Client: How does a small helical binder hold a site made mostly of loops, where acidic side chains and exposed backbone lie beside greasy patches? My target is the thiol:disulfide interchange protein DsbD N-terminal domain-containing protein from a Flavobacteriales bacterium.

Target sequence: MRDVLQSLLLGLCACCSGMAMAGGPVTWTFAAKPAGNDTVQLLLTATCEQGWHIYALALPSDEGPLPTMVQVEPQAAFRLVGAPLEPKPVEAFDPNFGVAVRYHDGAITITQPLLRKTAQAFPVEGAVEYMACNDKTCLPPRTVTFTVDVPRSK

Starting minibinder: DLVERLYRLAESDPREFRRELMRAFRRLWRRDSDEAARLVSALLRRLGLIDEPYISKDEAFRYMLFLTKNKDDSPIDFEEVRRRARQ

Predicted structure:
């Protein structure tokens, strides 16, 4: 469902399908930023409501929450360059799981570098699976799919 | 059989029960969340906590969360787990 009428009142509504998902305490946005030398940065930004957090890409224990997972659909237009990169997470003991964890709160951006293999524009499709918790409860893991357009190379 | 092993551990070794259930749930959920819900449903039926053959993925997650809280040797308070999972 597209909410065209509300965008006029806000004046800043970007015309980006696959933006923030409604509902829940975490909102995701997705973008691609060319970085020169055929490199493109895929940016996956999570914004957590106050008191909520998501988990890092790598966790110290397999007995706790699921780590955040980024999946990018392979295709000939590009190749992935290494693993996704995350900001430094907070390290803490998580009483909901009884183990040490690494987490993010507030707004954070995960970056997946890509190497373009074509001068043409191309879409990047994928998904993020994540868990969100606060100090009282956790929600089941959720998946957000995305499509991000990478513009033509100059 | 994983359900029978977990059932026995629930009384004999609560710490190991919590650890093994969490590890199994995480592996299954990542592959197929319906498999994770089936594991928890079967375990809950074996423990006598539910009569239904299956519960929803959200309910299964909540039961798993409260069953595995506090990875220590304390006995599992199944009535408290049921109460919290159904809220």
């Amino acid at each position: 469902m597209r909410d065209v009428l509300q965008s006029l009142l806000l004046g800043l509504c970007a015309c980006c399908s696959g933006m923030a998902m409604a509902g829940g305490p975490v909102t995701w946005t997705f973008a691609a930023k060319p970085a020169g030398n055929d490199t493109v940065q895929l940016l996956l930004t999570a914004t957590c409501e106050q008191g909520w957090h998501i988990y890092a890409l790598a966790l110290p224990s397999d007995e706790g929450p699921l780590p955040t997972m980024v999946q990018v659909e392979p295709q000939a237009a590009f190749r992935l360059v290494g693993a996704p990169l995350e900001p430094k997470p907070v390290e803490a003991f998580d009483p909901n799981f009884g183990v040490a964890v690494r987490y993010h709160d507030g707004a954070i951006t995960i970056t997946q570098p890509l190497l373009r293999k074509t001068a043409q524009a191309f879409p990047v499709e994928g998904a993020v699976e994540y868990m969100a918790c606060n100090d009282k409860t956790c929600l089941p893991p959720r998946t957000v799919t995305f499509t991000v357009d990478v513009p033509r190379s100059k | 059989d994983l359900v029978e092993r977990l059932y026995r551990l629930a009384e004999s070794d609560p710490r190991e029960f919590r650890r093994e259930l969490m590890r199994a749930f995480r592996r299954l959920w990542r592959r197929d969340s319906d498999e994770a819900a089936r594991l928890v449903s079967a375990l809950l039926r074996r423990l006598g906590l539910i009569d239904e053959p299956y519960i929803s993925k959200d309910e299964a997650f909540r039961y798993m969360l409260f069953l595995t809280k506090n990875k220590d040797d304390s006995p599992i308070d199944f009535e408290e787990v049921r109460r919290r999972a159904r809220q």

Consultant: It must cover the nonpolar surface while giving partners to any polar groups it takes away from water. All the structures and binding effects we discuss are computed, with no experiment behind them. Each mutant is compared with the parent, the best design so far.

Client: The binder's F61, on helix 4, rests against target M131, C138, L139, P140 and P141. Is binding preserved with F61Y?

Consultant: No, it's predicted to be reduced. Tyrosine keeps M131 and the prolines but loses C138 and L139. This nonpolar patch probably accommodates the hydroxyl poorly.

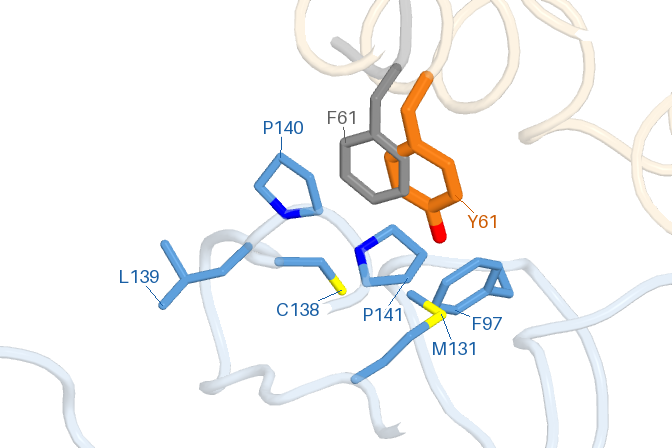
F61Y near target F97, M131 and C138 to P141, with the old side chain gray, the new one orange and target residues blue. Throughout, dashed lines are the polar contacts of just the one model drawn; a bond that most other predictions lack is treated as absent in the text.

Client: D58, on the same helix, lies against target P140. What happens to binding with D58E?

Consultant: It likely stays put. Glutamate only grazes P140, so close packing there may be dispensable while the charge is kept. The parent stays.

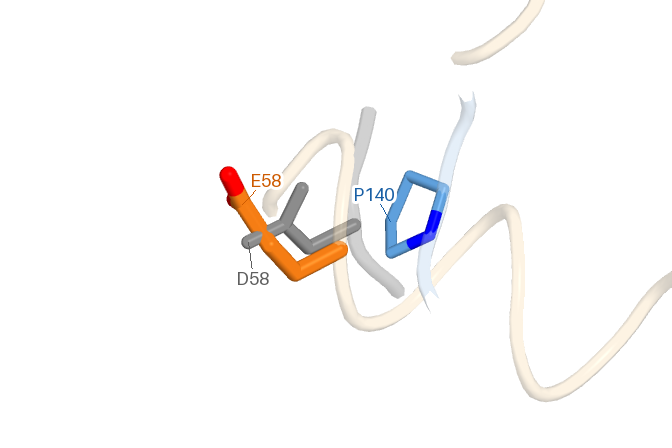
D58E beside target P140.

Client: On helix 2, R26 hydrogen-bonds to the target backbone at D62, G64 and P65, and leans on D62, G64 and L66. Is R26N going to bind worse?

Consultant: No, about equally, by prediction. Asparagine keeps the bonds to D62 and G64 and the contact with L66, apparently enough to stand in for arginine. It isn't adopted here.

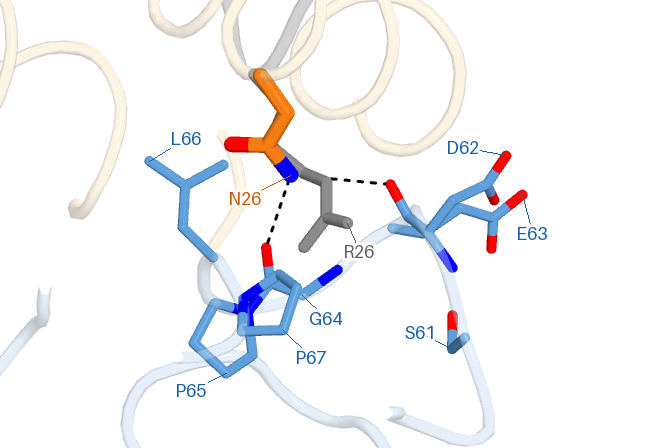
R26N along target residues S61 to P67.

Client: W29, also on helix 2, covers target L66 and P141. Does W29L represent an improvement?

Consultant: No, a predicted regression. Leucine touches both residues, but probably covers them less fully than the broad indole ring does.

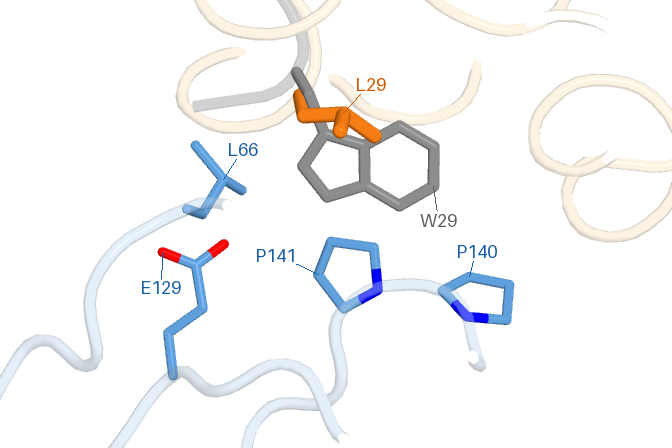
W29L with target L66, E129, P140 and P141.

Client: Back to F61, which sits on the target's M131 and C138 to P141. Does F61E weaken binding?

Consultant: Yes, severely, the prediction says. No reliable bound arrangement emerges, so I can't describe new contacts. Presumably a carboxylate pays heavily to leave water for so greasy a surface.

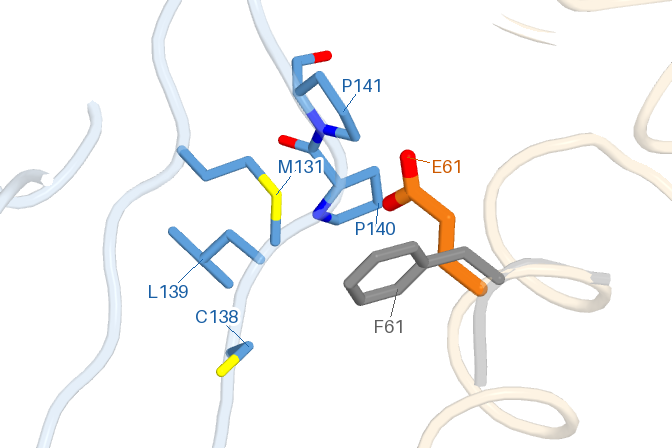
F61E laid onto the parent's pose, with target M131 and C138 to P141.

Client: L65, on helix 4, touches only target F97. Will L65F let the binder engage more strongly?

Consultant: Yes, more strongly, as modelled. The ring keeps F97 and adds target N96, T137 and C138, seemingly bridging two loops that leucine couldn't span. Binder K69 gains hydrogen bonds to target N96 and the K136 backbone, while binder K71 loosens its hold. L65F becomes the parent.

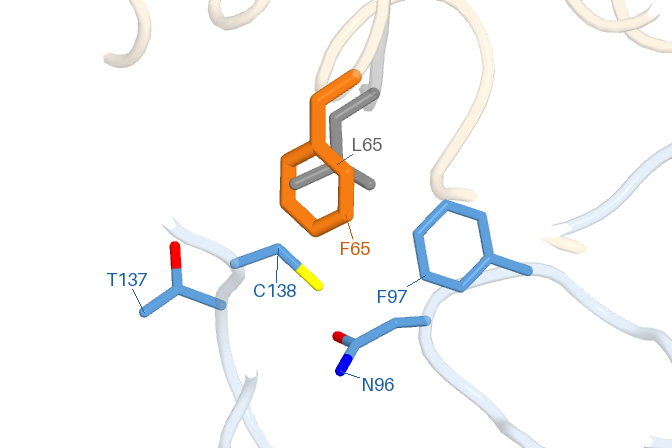
L65F with target N96, F97, T137 and C138.

Client: In this parent, W29 covers target L66 and P141 and also hydrogen-bonds to E129. Is binding preserved with W29R?

Consultant: Yes, essentially preserved in the prediction, though the binder shifts. Arginine lies on target L66 and M69, forms a salt bridge with E129 and bonds to the backbone of P67 and E129. Binder S33 gains hydrogen bonds, but binder M22 leaves target E63 and F97. The gains and losses seem to cancel, and tryptophan stays.

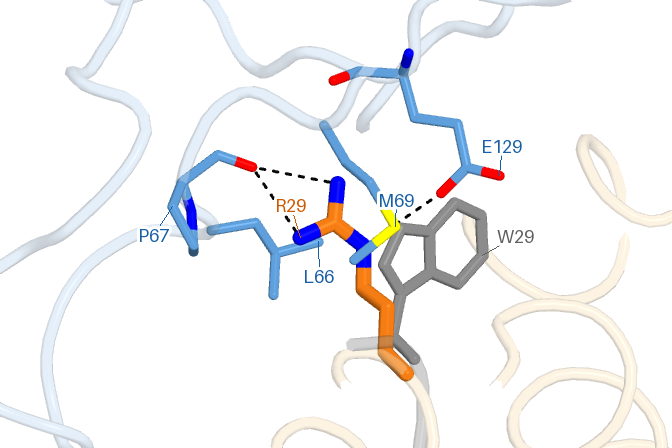
W29R, with the old binder laid onto the new pose, near target L66, P67, M69 and E129.

Client: R23, on helix 2, lies against target D62 and E63 and forms salt bridges with both. What happens with R23Y?

Consultant: Binding likely goes down. Tyrosine still touches D62, but the salt bridges are gone. This acidic loop appears to prefer a positive charge to an aromatic ring.

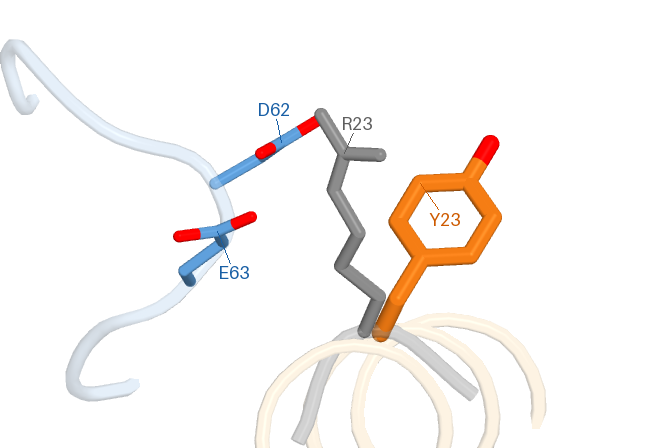
R23Y facing target D62 and E63.

Client: S56 sits in a binder loop, with no lasting target contact. Is S56P going to bind worse?

Consultant: No, it's expected to bind about equally. Proline stays clear of the target too, and any stiffening of the loop brings no evident benefit. Serine stays.

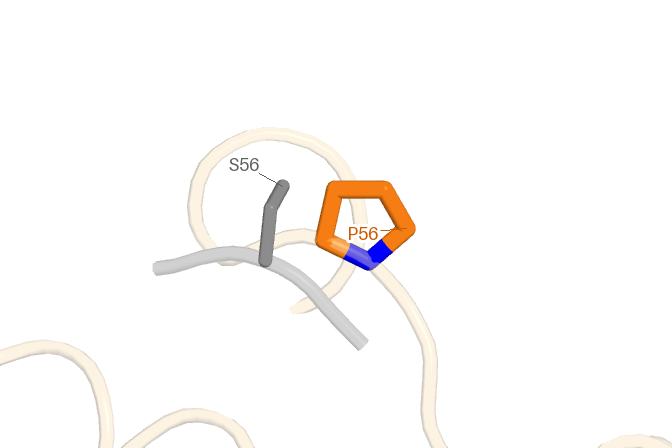
S56P, with no target residue close enough to be drawn.

Client: With F65 in place, R26 still bonds to the target backbone at D62, G64 and P65 and touches L66. Does R26N represent an improvement on this parent?

Consultant: Yes, a predicted improvement. Asparagine again bonds to the D62 and G64 backbone and touches L66, while binder R30 comes off L66. A short amide may make those bonds with less loss of freedom, but the contacts don't explain why it helps only alongside F65. The parent now carries L65F+R26N.

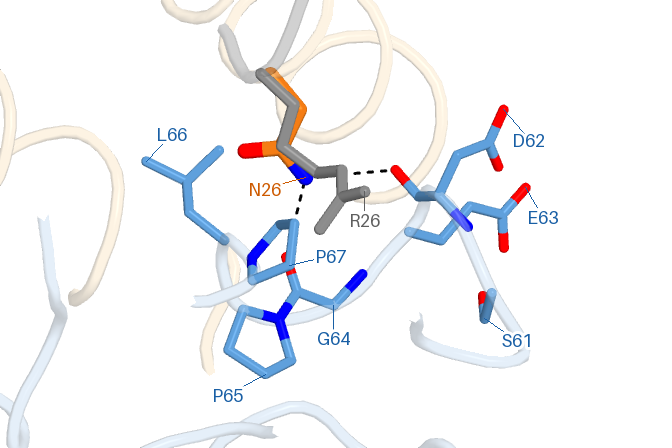
R26N in the L65F parent, along target S61 to P67.

Client: K71, in a binder loop, now just brushes target E63 and F97. Does K71E weaken binding?

Consultant: Yes, it's predicted to. Glutamate makes no lasting contact. With so little packing to lose, the likelier cause is a negative charge near target E63, since charges act without touching.

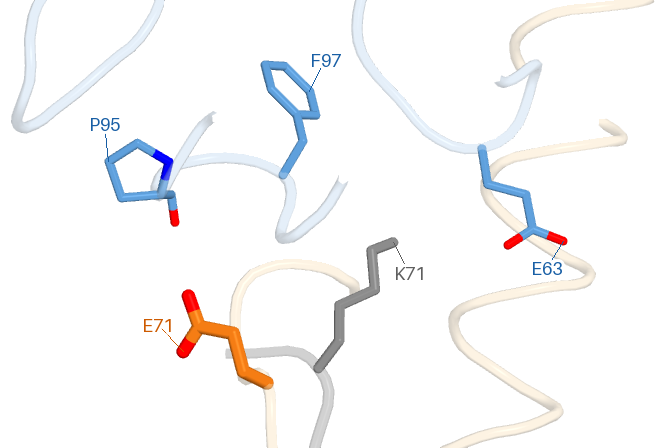
K71E near target E63, P95 and F97.

Client: F61 still rests on target M131 and C138 to P141. Will F61L let the binder engage more strongly?

Consultant: No, far less strongly, by prediction, and no trustworthy docked structure comes out. Being hydrophobic seems insufficient. Taken with tyrosine and glutamate, this suggests the patch needs a flat ring with no polar tip.

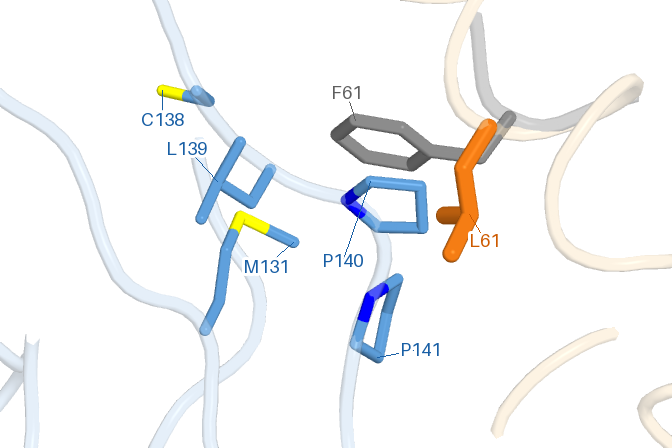
F61L laid onto the parent's pose, with target M131 and C138 to P141.

Client: N26 bonds to the target backbone at D62 and G64 and touches L66. Is binding preserved with N26L?

Consultant: No, it's modelled as reduced. Leucine keeps L66 but can't make the hydrogen bonds that both arginine and asparagine offer, which probably explains the drop. Binder F65 also loses target F97, and a new salt bridge from binder R27 to target D62 doesn't compensate.

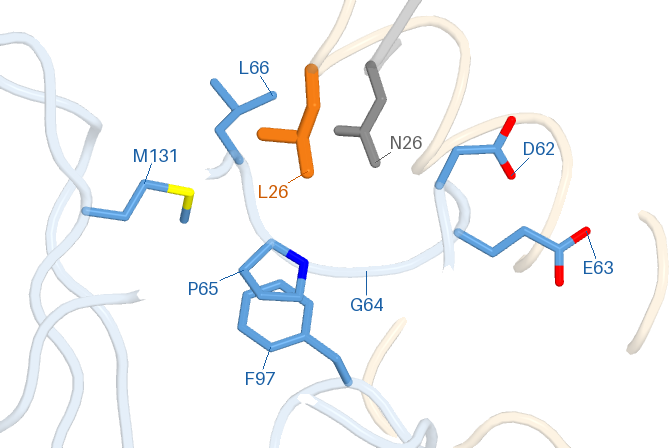
N26L with target D62 to L66, F97 and M131.

Client: D58 still lies against target P140. What happens with D58I?

Consultant: Binding likely goes down sharply. Isoleucine touches P140 too, though binder F61 loses target C138. The contacts hardly explain so large a fall. Since glutamate is tolerated, an acidic group may help stabilize the start of helix 4, or the branched side chain may unseat F61.

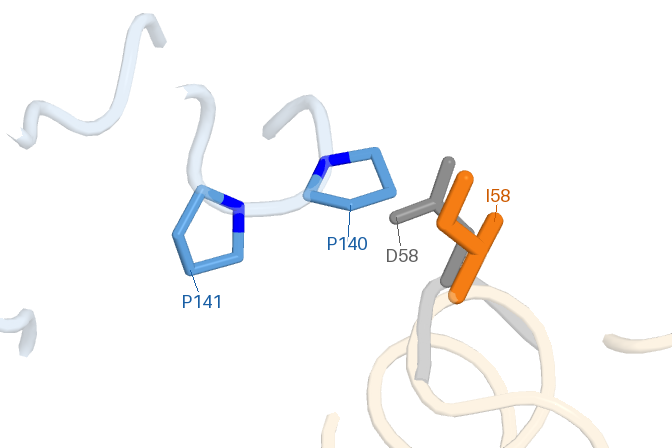
D58I beside target P140 and P141.

Client: M22, on helix 2, nestles against target E63 and F97. Is M22F going to bind worse?

Consultant: Yes, much worse, according to the prediction. The ring keeps both contacts and adds G64, but binder N26 loses its bond to the target D62 backbone and binder R23 stops packing on E63. A rigid ring probably crowds a loop that flexible methionine fits.

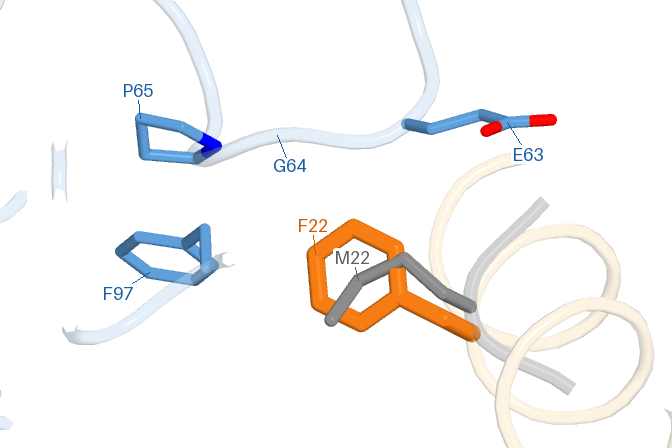
M22F with target E63, G64, P65 and F97.

Client: W29 still covers target L66 and P141 and bonds to E129. Does W29S represent an improvement?

Consultant: No, a large predicted regression. Serine makes no sustained contact, and binder R30 returning to L66 doesn't make up for it. Reach seems to matter, since long arginine holds level, leucine falls short and tiny serine fails badly.

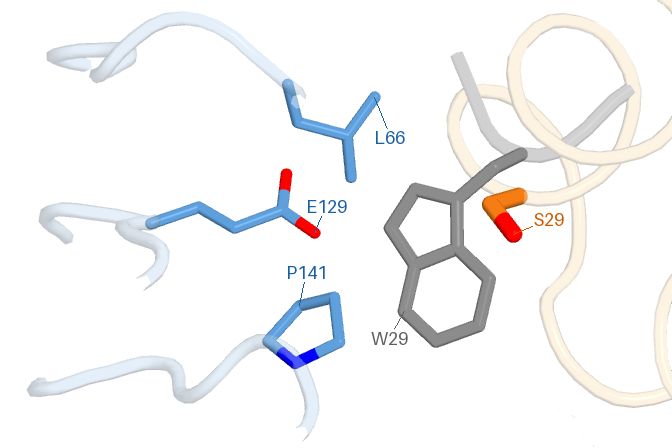
W29S with target L66, E129 and P141.

Client: Which design comes out best overall?

Consultant: The one with L65F+R26N, predicted to bind far better than the start, with a confidently modelled interface.

Final sequence: DLVERLYRLAESDPREFRRELMRAFNRLWRRDSDEAARLVSALLRRLGLIDEPYISKDEAFRYMFFLTKNKDDSPIDFEEVRRRARQ

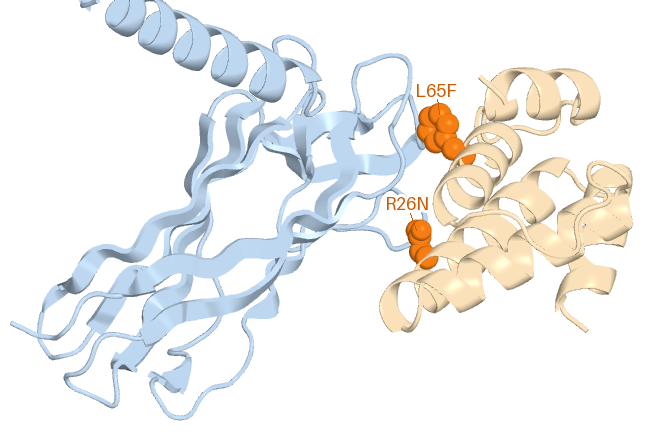
The final complex, with the target pale blue, the binder pale orange and the side chains that differ from the start as orange spheres.

Client: So what does this target want from a binder?

Consultant: The predictions favor phenylalanine at two places on helix 4. F61 covers the target's M131 and C138 to P141, and F65 links its N96 and F97 to T137 and C138, with binder K69 hydrogen-bonding nearby. Position 58 does best with an acidic side chain.

On helix 2, they favor a large residue at 29 that can cover target L66 and bond to E129, either tryptophan or arginine. The target's acidic loop suits flexible methionine at 22, a positive charge at 23 and a backbone hydrogen-bond donor at 26, preferably asparagine once F65 is present. Binder R19 also pairs with target E63, though no mutant tests it.

They argue against polar or smaller replacements at 61, shorter side chains at 29, aromatic rings at 22 or 23, leucine at 26, isoleucine at 58 and a negative charge at 71.